A minibinder against the thiosulfate sulfurtransferase PspE

The target was the thiosulfate sulfurtransferase PspE from Eubacteriales.

Target sequence: MNICMMKAKELDYYKNEKGGILIDLRGAGEYRKDHIPGAVNVPYDTLERFAAVSDKRQLYLLYCDRGIMSLKAARRLAREGYQICALAGGLKAYREWQIYAD

Starting binder sequence: MDERALRRVERRLRALEGVSAEEIRAFVRLARRVIRGASGEASPEAVRSLLRALYDGSGLSVRENAPIFAFLAFLLFEALSALRRRRRRRRR

Predicted structure:
């Protein structure tokens, strides 16, 4: 199974240079409080409905709080033919990376 | 048609960063057209195709906004599914 795991430092590359659509799998409340810029919110339990209307040739970049749920989702969707990367360590890792990179 | 469903779509769109109020109004107009234009038993593919046709004809942006398009298609499919369930209940 060919699963792309991206690190926090690679996210801007996948989003901006590879045209990936950034998906926040957390609940709507958590998304409204704070999310990665450019992300749209598709809570994990609604992901199948999102996938049903989605283009399989489009790259999707999934994240959750710590990366476990997004990896599980990425494995499932990749098996169905979608192009998926999961953010290693989730939003937590991204926020930690931003602090050090600034 | 069902203003409650459309208001839910609008609220979800307003939560997006980087989308102006003008753009939100344009997306809400597209949503209304899709909801009115769908034939009740719209498949996910039919919803996406209708939205794309209307989006391409709207003059909203020369640059494709793939995240917004994907999200709007999702919201519209959910909204149309909910309306279909309500119509079935009223027939009973």

Every structure and effect on binding described here is a computed prediction rather than a measurement.

The opening round set L16V against the starting design, and the predicted advantage went to the variant. In this binder loop, leucine had rested against the target's V40, and the shorter valine did too, so the contacts did not explain the gain. The variant became the working design.

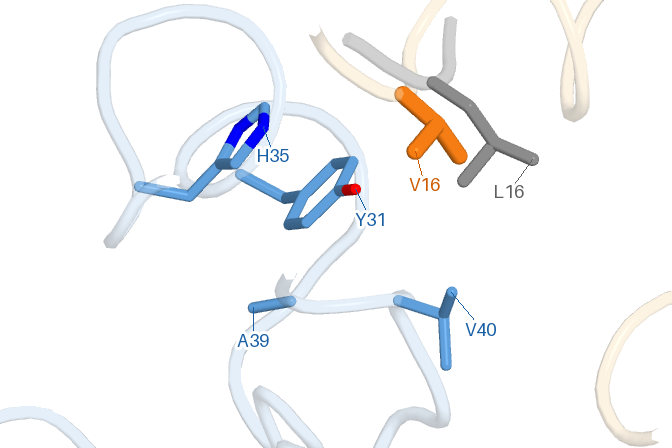
L16V beside target Y31, H35, A39 and V40, with the old side chain in gray, the new one in orange and target residues in blue. Dashes in these pictures mark polar contacts in a single prediction; the discussion ignores those that don't recur across predictions.

As a variant of the working design, E17Q+E78T was predicted to bind far more weakly. Loop residue E17 had lain against the target's H35, and E78 on helix 4 had formed a salt bridge with the target's R49. The variant could not be placed reliably on the target. Both swaps removed a negative charge, and threonine cannot form that salt bridge, but either could have been responsible. Both were dropped.

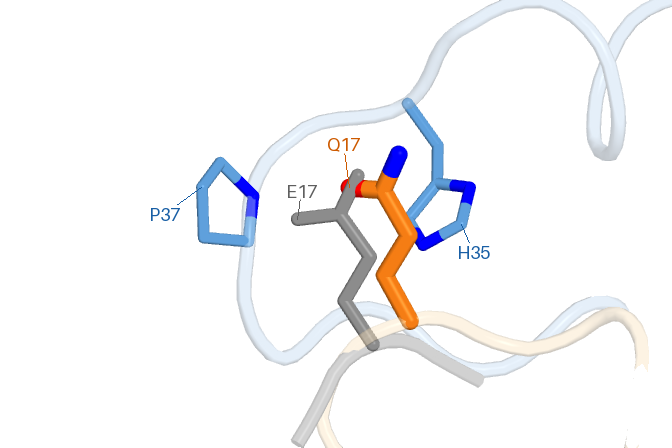
E17Q near target H35 and P37, with the variant laid onto the earlier design's pose.

With I68V+F71L on helix 4, computed affinity held about steady. I68 had only grazed the target's V40, and valine made no lasting contact, while leucine at 71 took over the phenylalanine's packing against V40. Binder A73 and F74 lost touch with target V53 and V42, respectively. An aromatic ring at 71 seemed dispensable, but the working design stayed as it was.

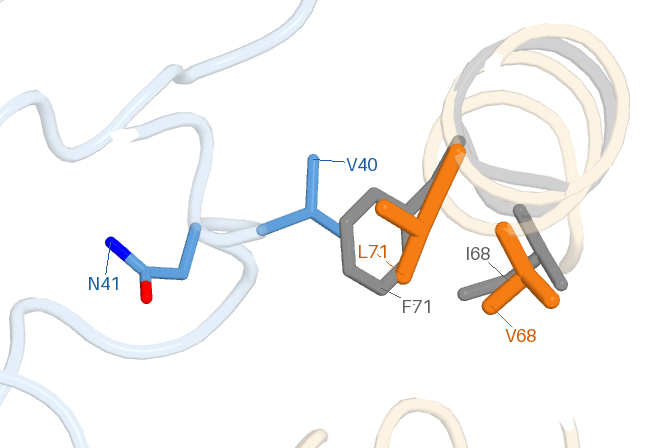
F71L and I68V beside target V40 and N41.

The A15D+V19L pair enhanced predicted affinity. At the end of the working design's contacts on helix 1, A15 had touched the target's Y31. Aspartate kept that contact, packed against the target's R32 and formed a salt bridge with it. Loop position 19 had no stable contact before or after, and binder V16 let go of target V40. The new charge pair was the likeliest source of the gain, though it was not tested alone. Both swaps were carried forward.

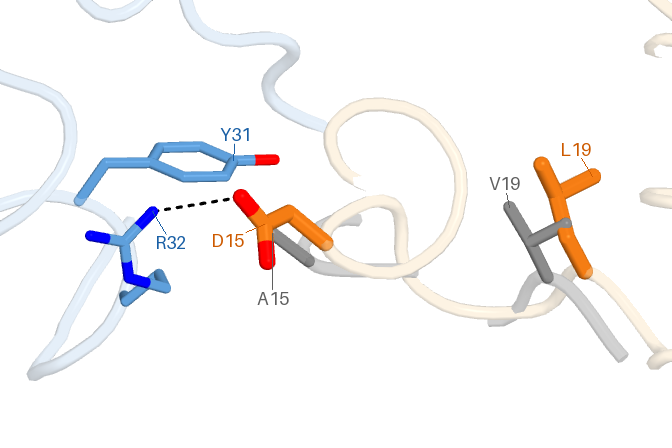
A15D and V19L, shown with target Y31 and R32.

The E17D+R63P variant showed essentially unchanged binding in the model. Aspartate at 17 still lay against the target's H35, and it added hydrogen bonds to that residue and to the backbone of target G38. Loop position 63 stayed out of contact. The extra bonds brought no net benefit in this pairing, and neither swap was kept.

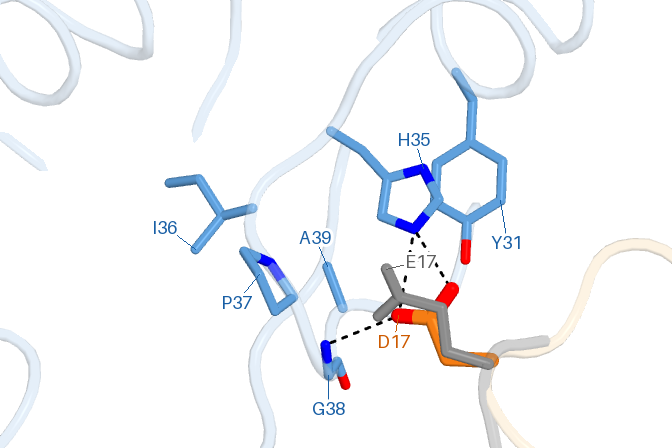
E17D among target Y31, H35, I36, P37, G38 and A39.

Between P44A+A73V and the working design, the prediction favored the working design by a wide margin. P44 on helix 3 had sat against the target's A52 and V53, and A73 on helix 4 against the same V53. The variant had no dependable bound position. Losing the proline ring or adding bulk at 73 could each have upset this nonpolar patch, and the pair was discarded.

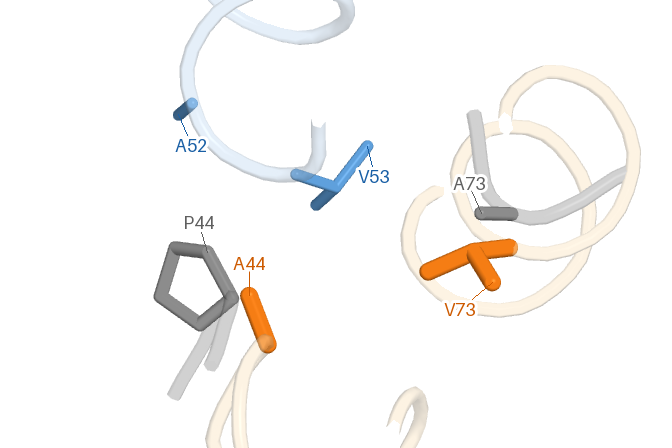
P44A and A73V beside target A52 and V53.

D15E+P44Y made for a much weaker predicted binder. The model found no convincing placement to compare with the old one, in which D15 had paired with the target's R32 and P44 had met target A52 and V53. Glutamate keeps the charge but reaches farther, while tyrosine is much bulkier than proline. Crowding at 44 was plausible, though the two effects could not be separated. Neither swap was retained.

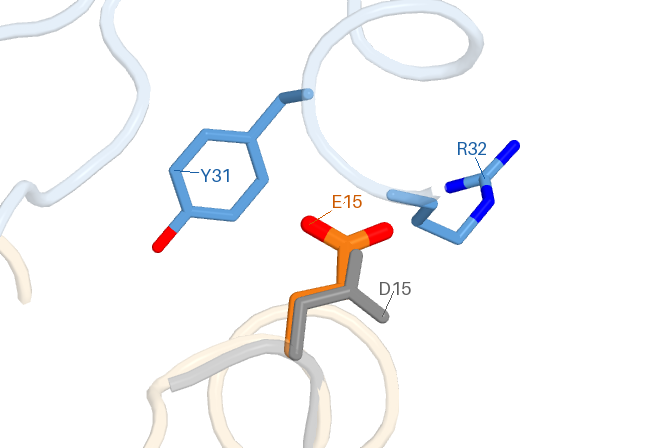
D15E near target Y31 and R32, with the variant laid onto the earlier design's pose.

When the binder carried E17D+A53E, its expected affinity rose. Aspartate again added hydrogen bonds to the target's H35 and G38 backbone, its short side chain apparently suiting that loop. The binder's position 53, on helix 3, made no steady contact as alanine or glutamate. Since E17D had only tied when paired with R63P, the gain could not be assigned to those bonds alone. Both swaps entered the working design.

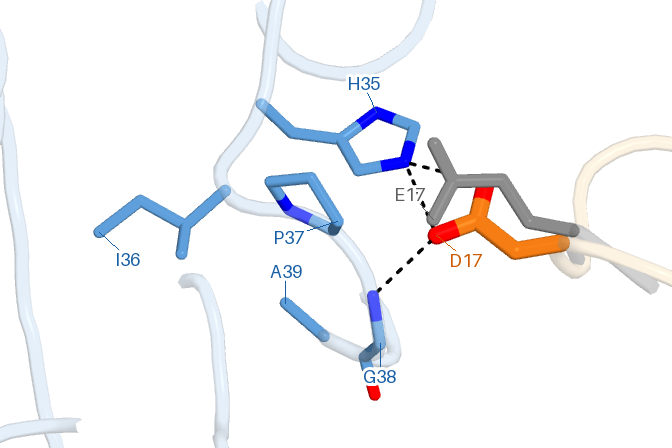
E17D beside target H35, I36, P37, G38 and A39.

The L30I swap was about neutral for predicted affinity. Neither side chain at this helix 2 position engaged the target, and exchanging one branched hydrocarbon for its isomer seemed to matter little. Leucine was left in place.

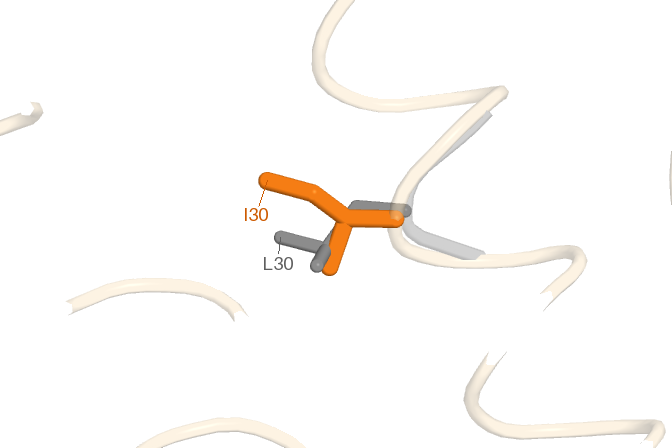
L30I, with no target residue close enough to be drawn.

The G40E+P67A variant showed much the same modelled binding as the working design. The binder's loop position 40 stayed clear of the target, and alanine at 67 on helix 4 preserved the proline's contact with target I21. A small nonpolar side chain appeared sufficient there. The pair was not adopted.

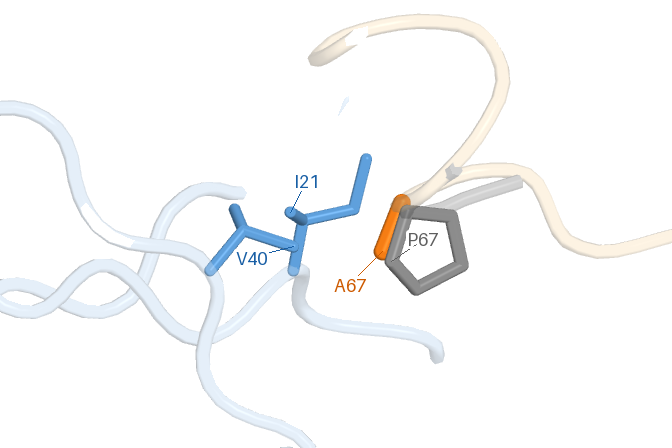
P67A beside target I21 and V40.

A73V alone, set against the working design, lost heavily in predicted binding. Valine still touched the target's V53, but binder P44 lost target A52, F74 lost target V42, and F77 lost target R49. The larger side chain probably wedged the surfaces apart, and valine also suits a helix less well than alanine. This swap could by itself have accounted for the earlier result with P44A+A73V. Alanine stayed.

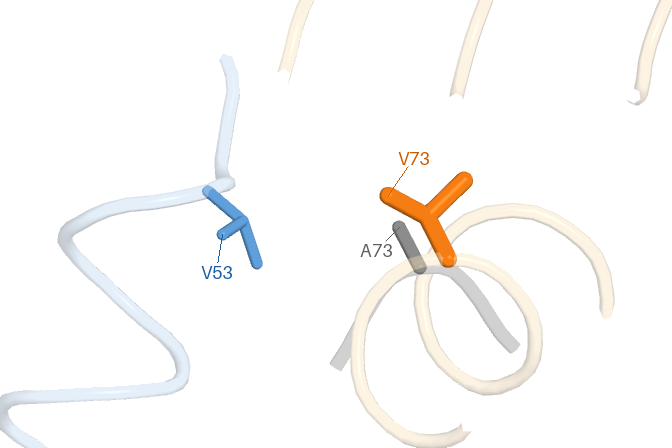
A73V beside target V53.

As a variant of the working design, A73E+F77L was a far poorer predicted binder. A73 had contacted the target's V53, and F77, one turn along helix 4, had covered target R49 and V53. No trustworthy complex emerged for the variant. A larger, charged residue facing valine was a likely liability, and the smaller leucine may have added to it. Both were set aside.

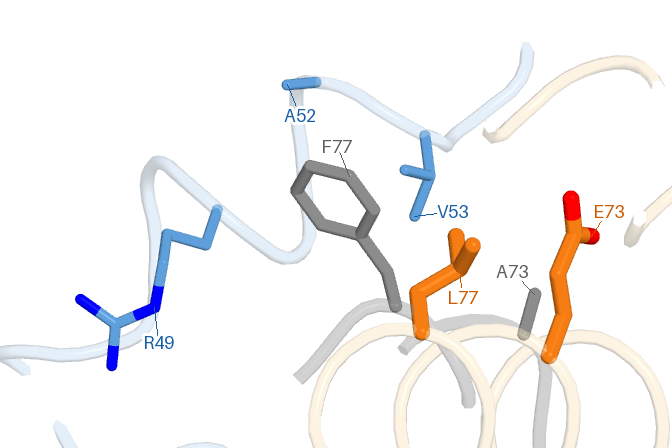
F77L and A73E beside target R49, A52 and V53.

With F71M+A73L, computed affinity fell sharply. Methionine kept the phenylalanine's contact with target V40, and leucine kept the alanine's with target V53. However, binder P44 came away from target A52 and V53, and F74 from target V42. Leucine is both nonpolar and comfortable in a helix, so size looked like the common problem at 73, although F71M may have contributed. The working design was unchanged.

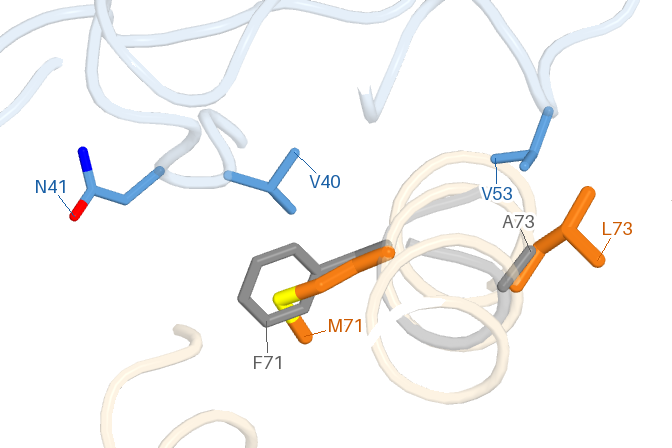
F71M and A73L beside target V40, N41 and V53.

The G37E+F71L pair raised predicted affinity. Position 37 on helix 2 had no steady contact before or after. At 71, the phenylalanine's packing on target V40 gave way to a light brush of leucine against target F50. Binder F74 traded target V42 for V53, while P44 lost target A52 and A73 lost target V53. These shifts offered no clear explanation. F71L had earlier tied alongside I68V, so glutamate may have helped by steadying the helix better than glycine, but that was not isolated. Both swaps were carried forward.

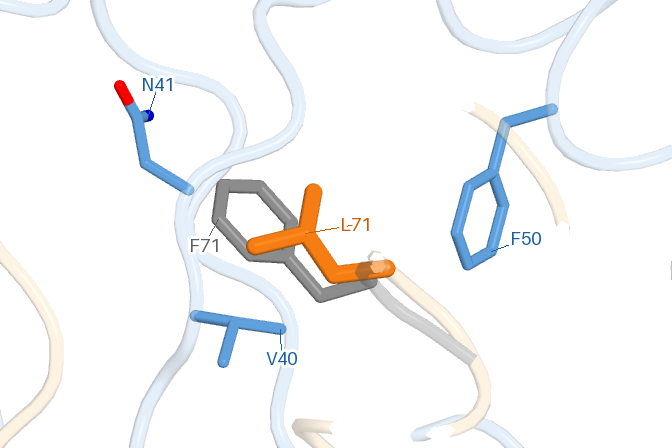
F71L among target V40, N41 and F50.

The P44A+A66P variant showed reduced binding in the model. Position 44 still touched the target's V53, and position 66 on helix 4 still touched the target's I21. With the partners unchanged, the cause was unclear, though removing one proline and adding another could have altered the backbone's preferences. Neither swap was kept.

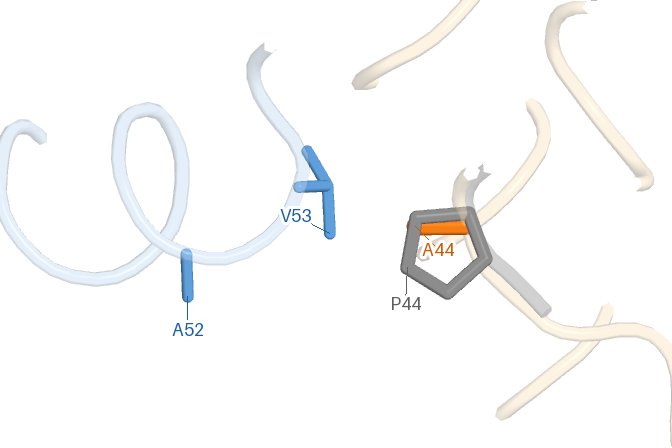
P44A beside target A52 and V53.

R48F+F74H versus the working design came out strongly in the working design's favor, by prediction. R48 on helix 3 had hydrogen bonded to the backbone of target V53 and lain against target D55, whereas phenylalanine only packed on V53. F74 had spanned target R49, F50 and V53, whereas the more polar histidine met target T46 and F50. Binder P44, L71 and A73 regained contacts with target A52, V40 and V53, respectively. These apparently could not offset the lost hydrogen bond, the less hydrophobic ring, or both. The pair was rejected.

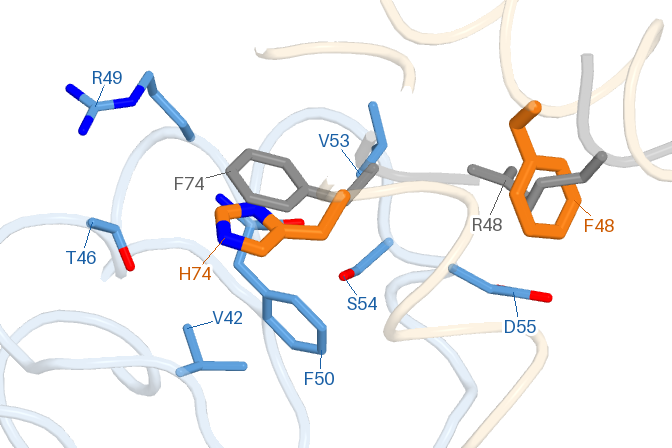
F74H and R48F among target T46, R49, F50, V53 and D55.

V34I gave a weaker predicted binder. This helix 2 position had no lasting target contact with either side chain, and binder P44 and L71 actually regained target A52 and V40. The contacts did not account for the loss, which may have come from packing within the binder. Valine was retained.

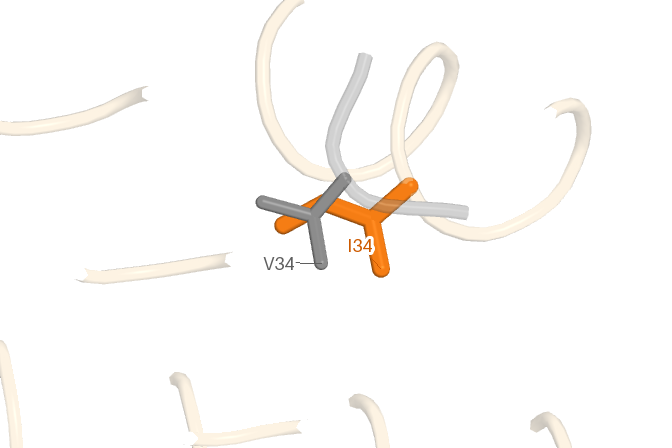
V34I, with no target residue close enough to be drawn.

When the binder carried L50R+A66P, its expected affinity dropped. The binder's position 50 on helix 3 stayed out of contact, proline at 66 kept the alanine's contact with target I21, and F74 moved from target V53 to T46. Both variants containing A66P had now lost ground, which cast suspicion on a proline at that point in helix 4 without isolating it. Both swaps were dropped.

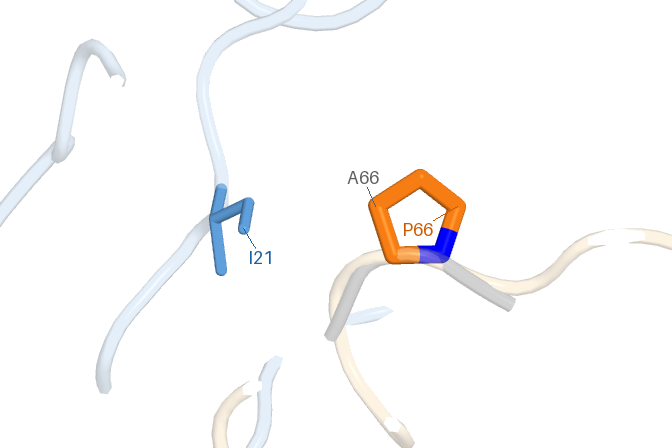
A66P beside target I21.

The R12E+E64D pair was roughly neutral for computed affinity. R12 on helix 1 had donated a hydrogen bond to the backbone of the target's N41, and glutamate made no steady contact in its place. Loop position 64 remained out of contact. That bond seemed expendable, but the working design was not changed.

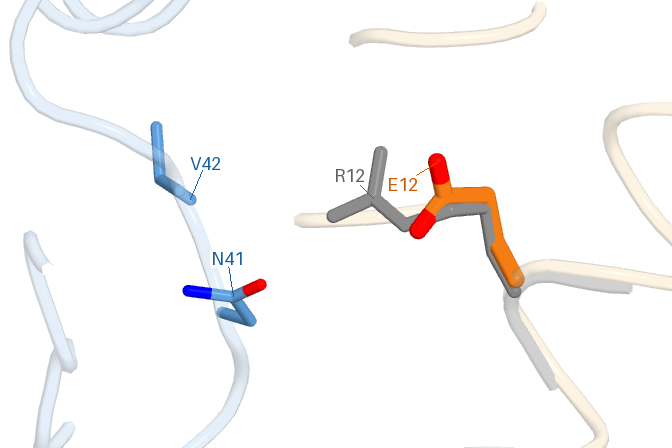
R12E beside target N41 and V42.

The best design overall was the one reached with G37E+F71L, which also carried A15D, L16V, E17D, V19L and A53E. It was predicted to bind far better than the start, and its interface was modelled with confidence.

Final binder sequence: MDERALRRVERRLRDVDGLSAEEIRAFVRLARRVIREASGEASPEAVRSLLRELYDGSGLSVRENAPIFALLAFLLFEALSALRRRRRRRRR

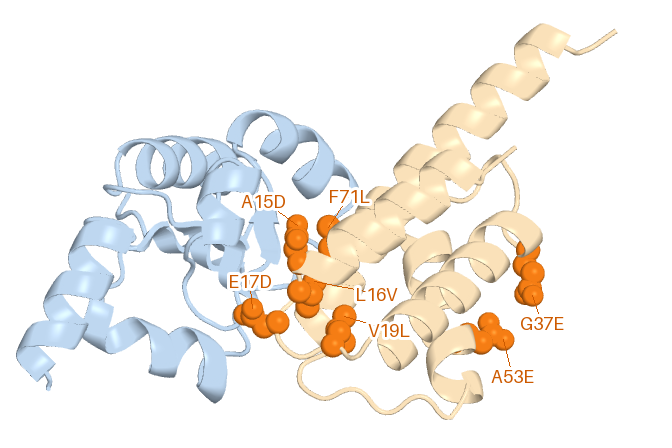
The final complex, with the target in pale blue, the binder in pale orange and side chains that differ from the start as orange spheres.

For this target, the predictions favor a closely fitted nonpolar center with polar contacts around it. Helix 4 carried much of that center, with binder F74 over target R49, F50 and V53, F77 on target V53, A70 on target F50, A66 on target I21, and P67 on target I21 and V40. Binder P44 also met target V53. The favored pattern has large hydrophobic rings at 74 and 77, although neither was changed alone, and small nonpolar residues at 66, 67 and 70. Leucine can serve at 71.

Around the edge, the predictions favor acidic binder residues, with D15 facing target R32, E78 facing target R49, and D17 bonding to target H35 and the G38 backbone. They also favor keeping R48 as a hydrogen bond donor to the target's V53 backbone, while the bond from binder R12 appeared optional.

The clearest thing to avoid is anything larger than alanine at binder position 73, as every such variant lost heavily in predicted binding. The predictions also argue against isoleucine at 34 and, less directly because those swaps came in pairs, against replacing P44, putting proline at 66, or removing the charges at 17 and 78.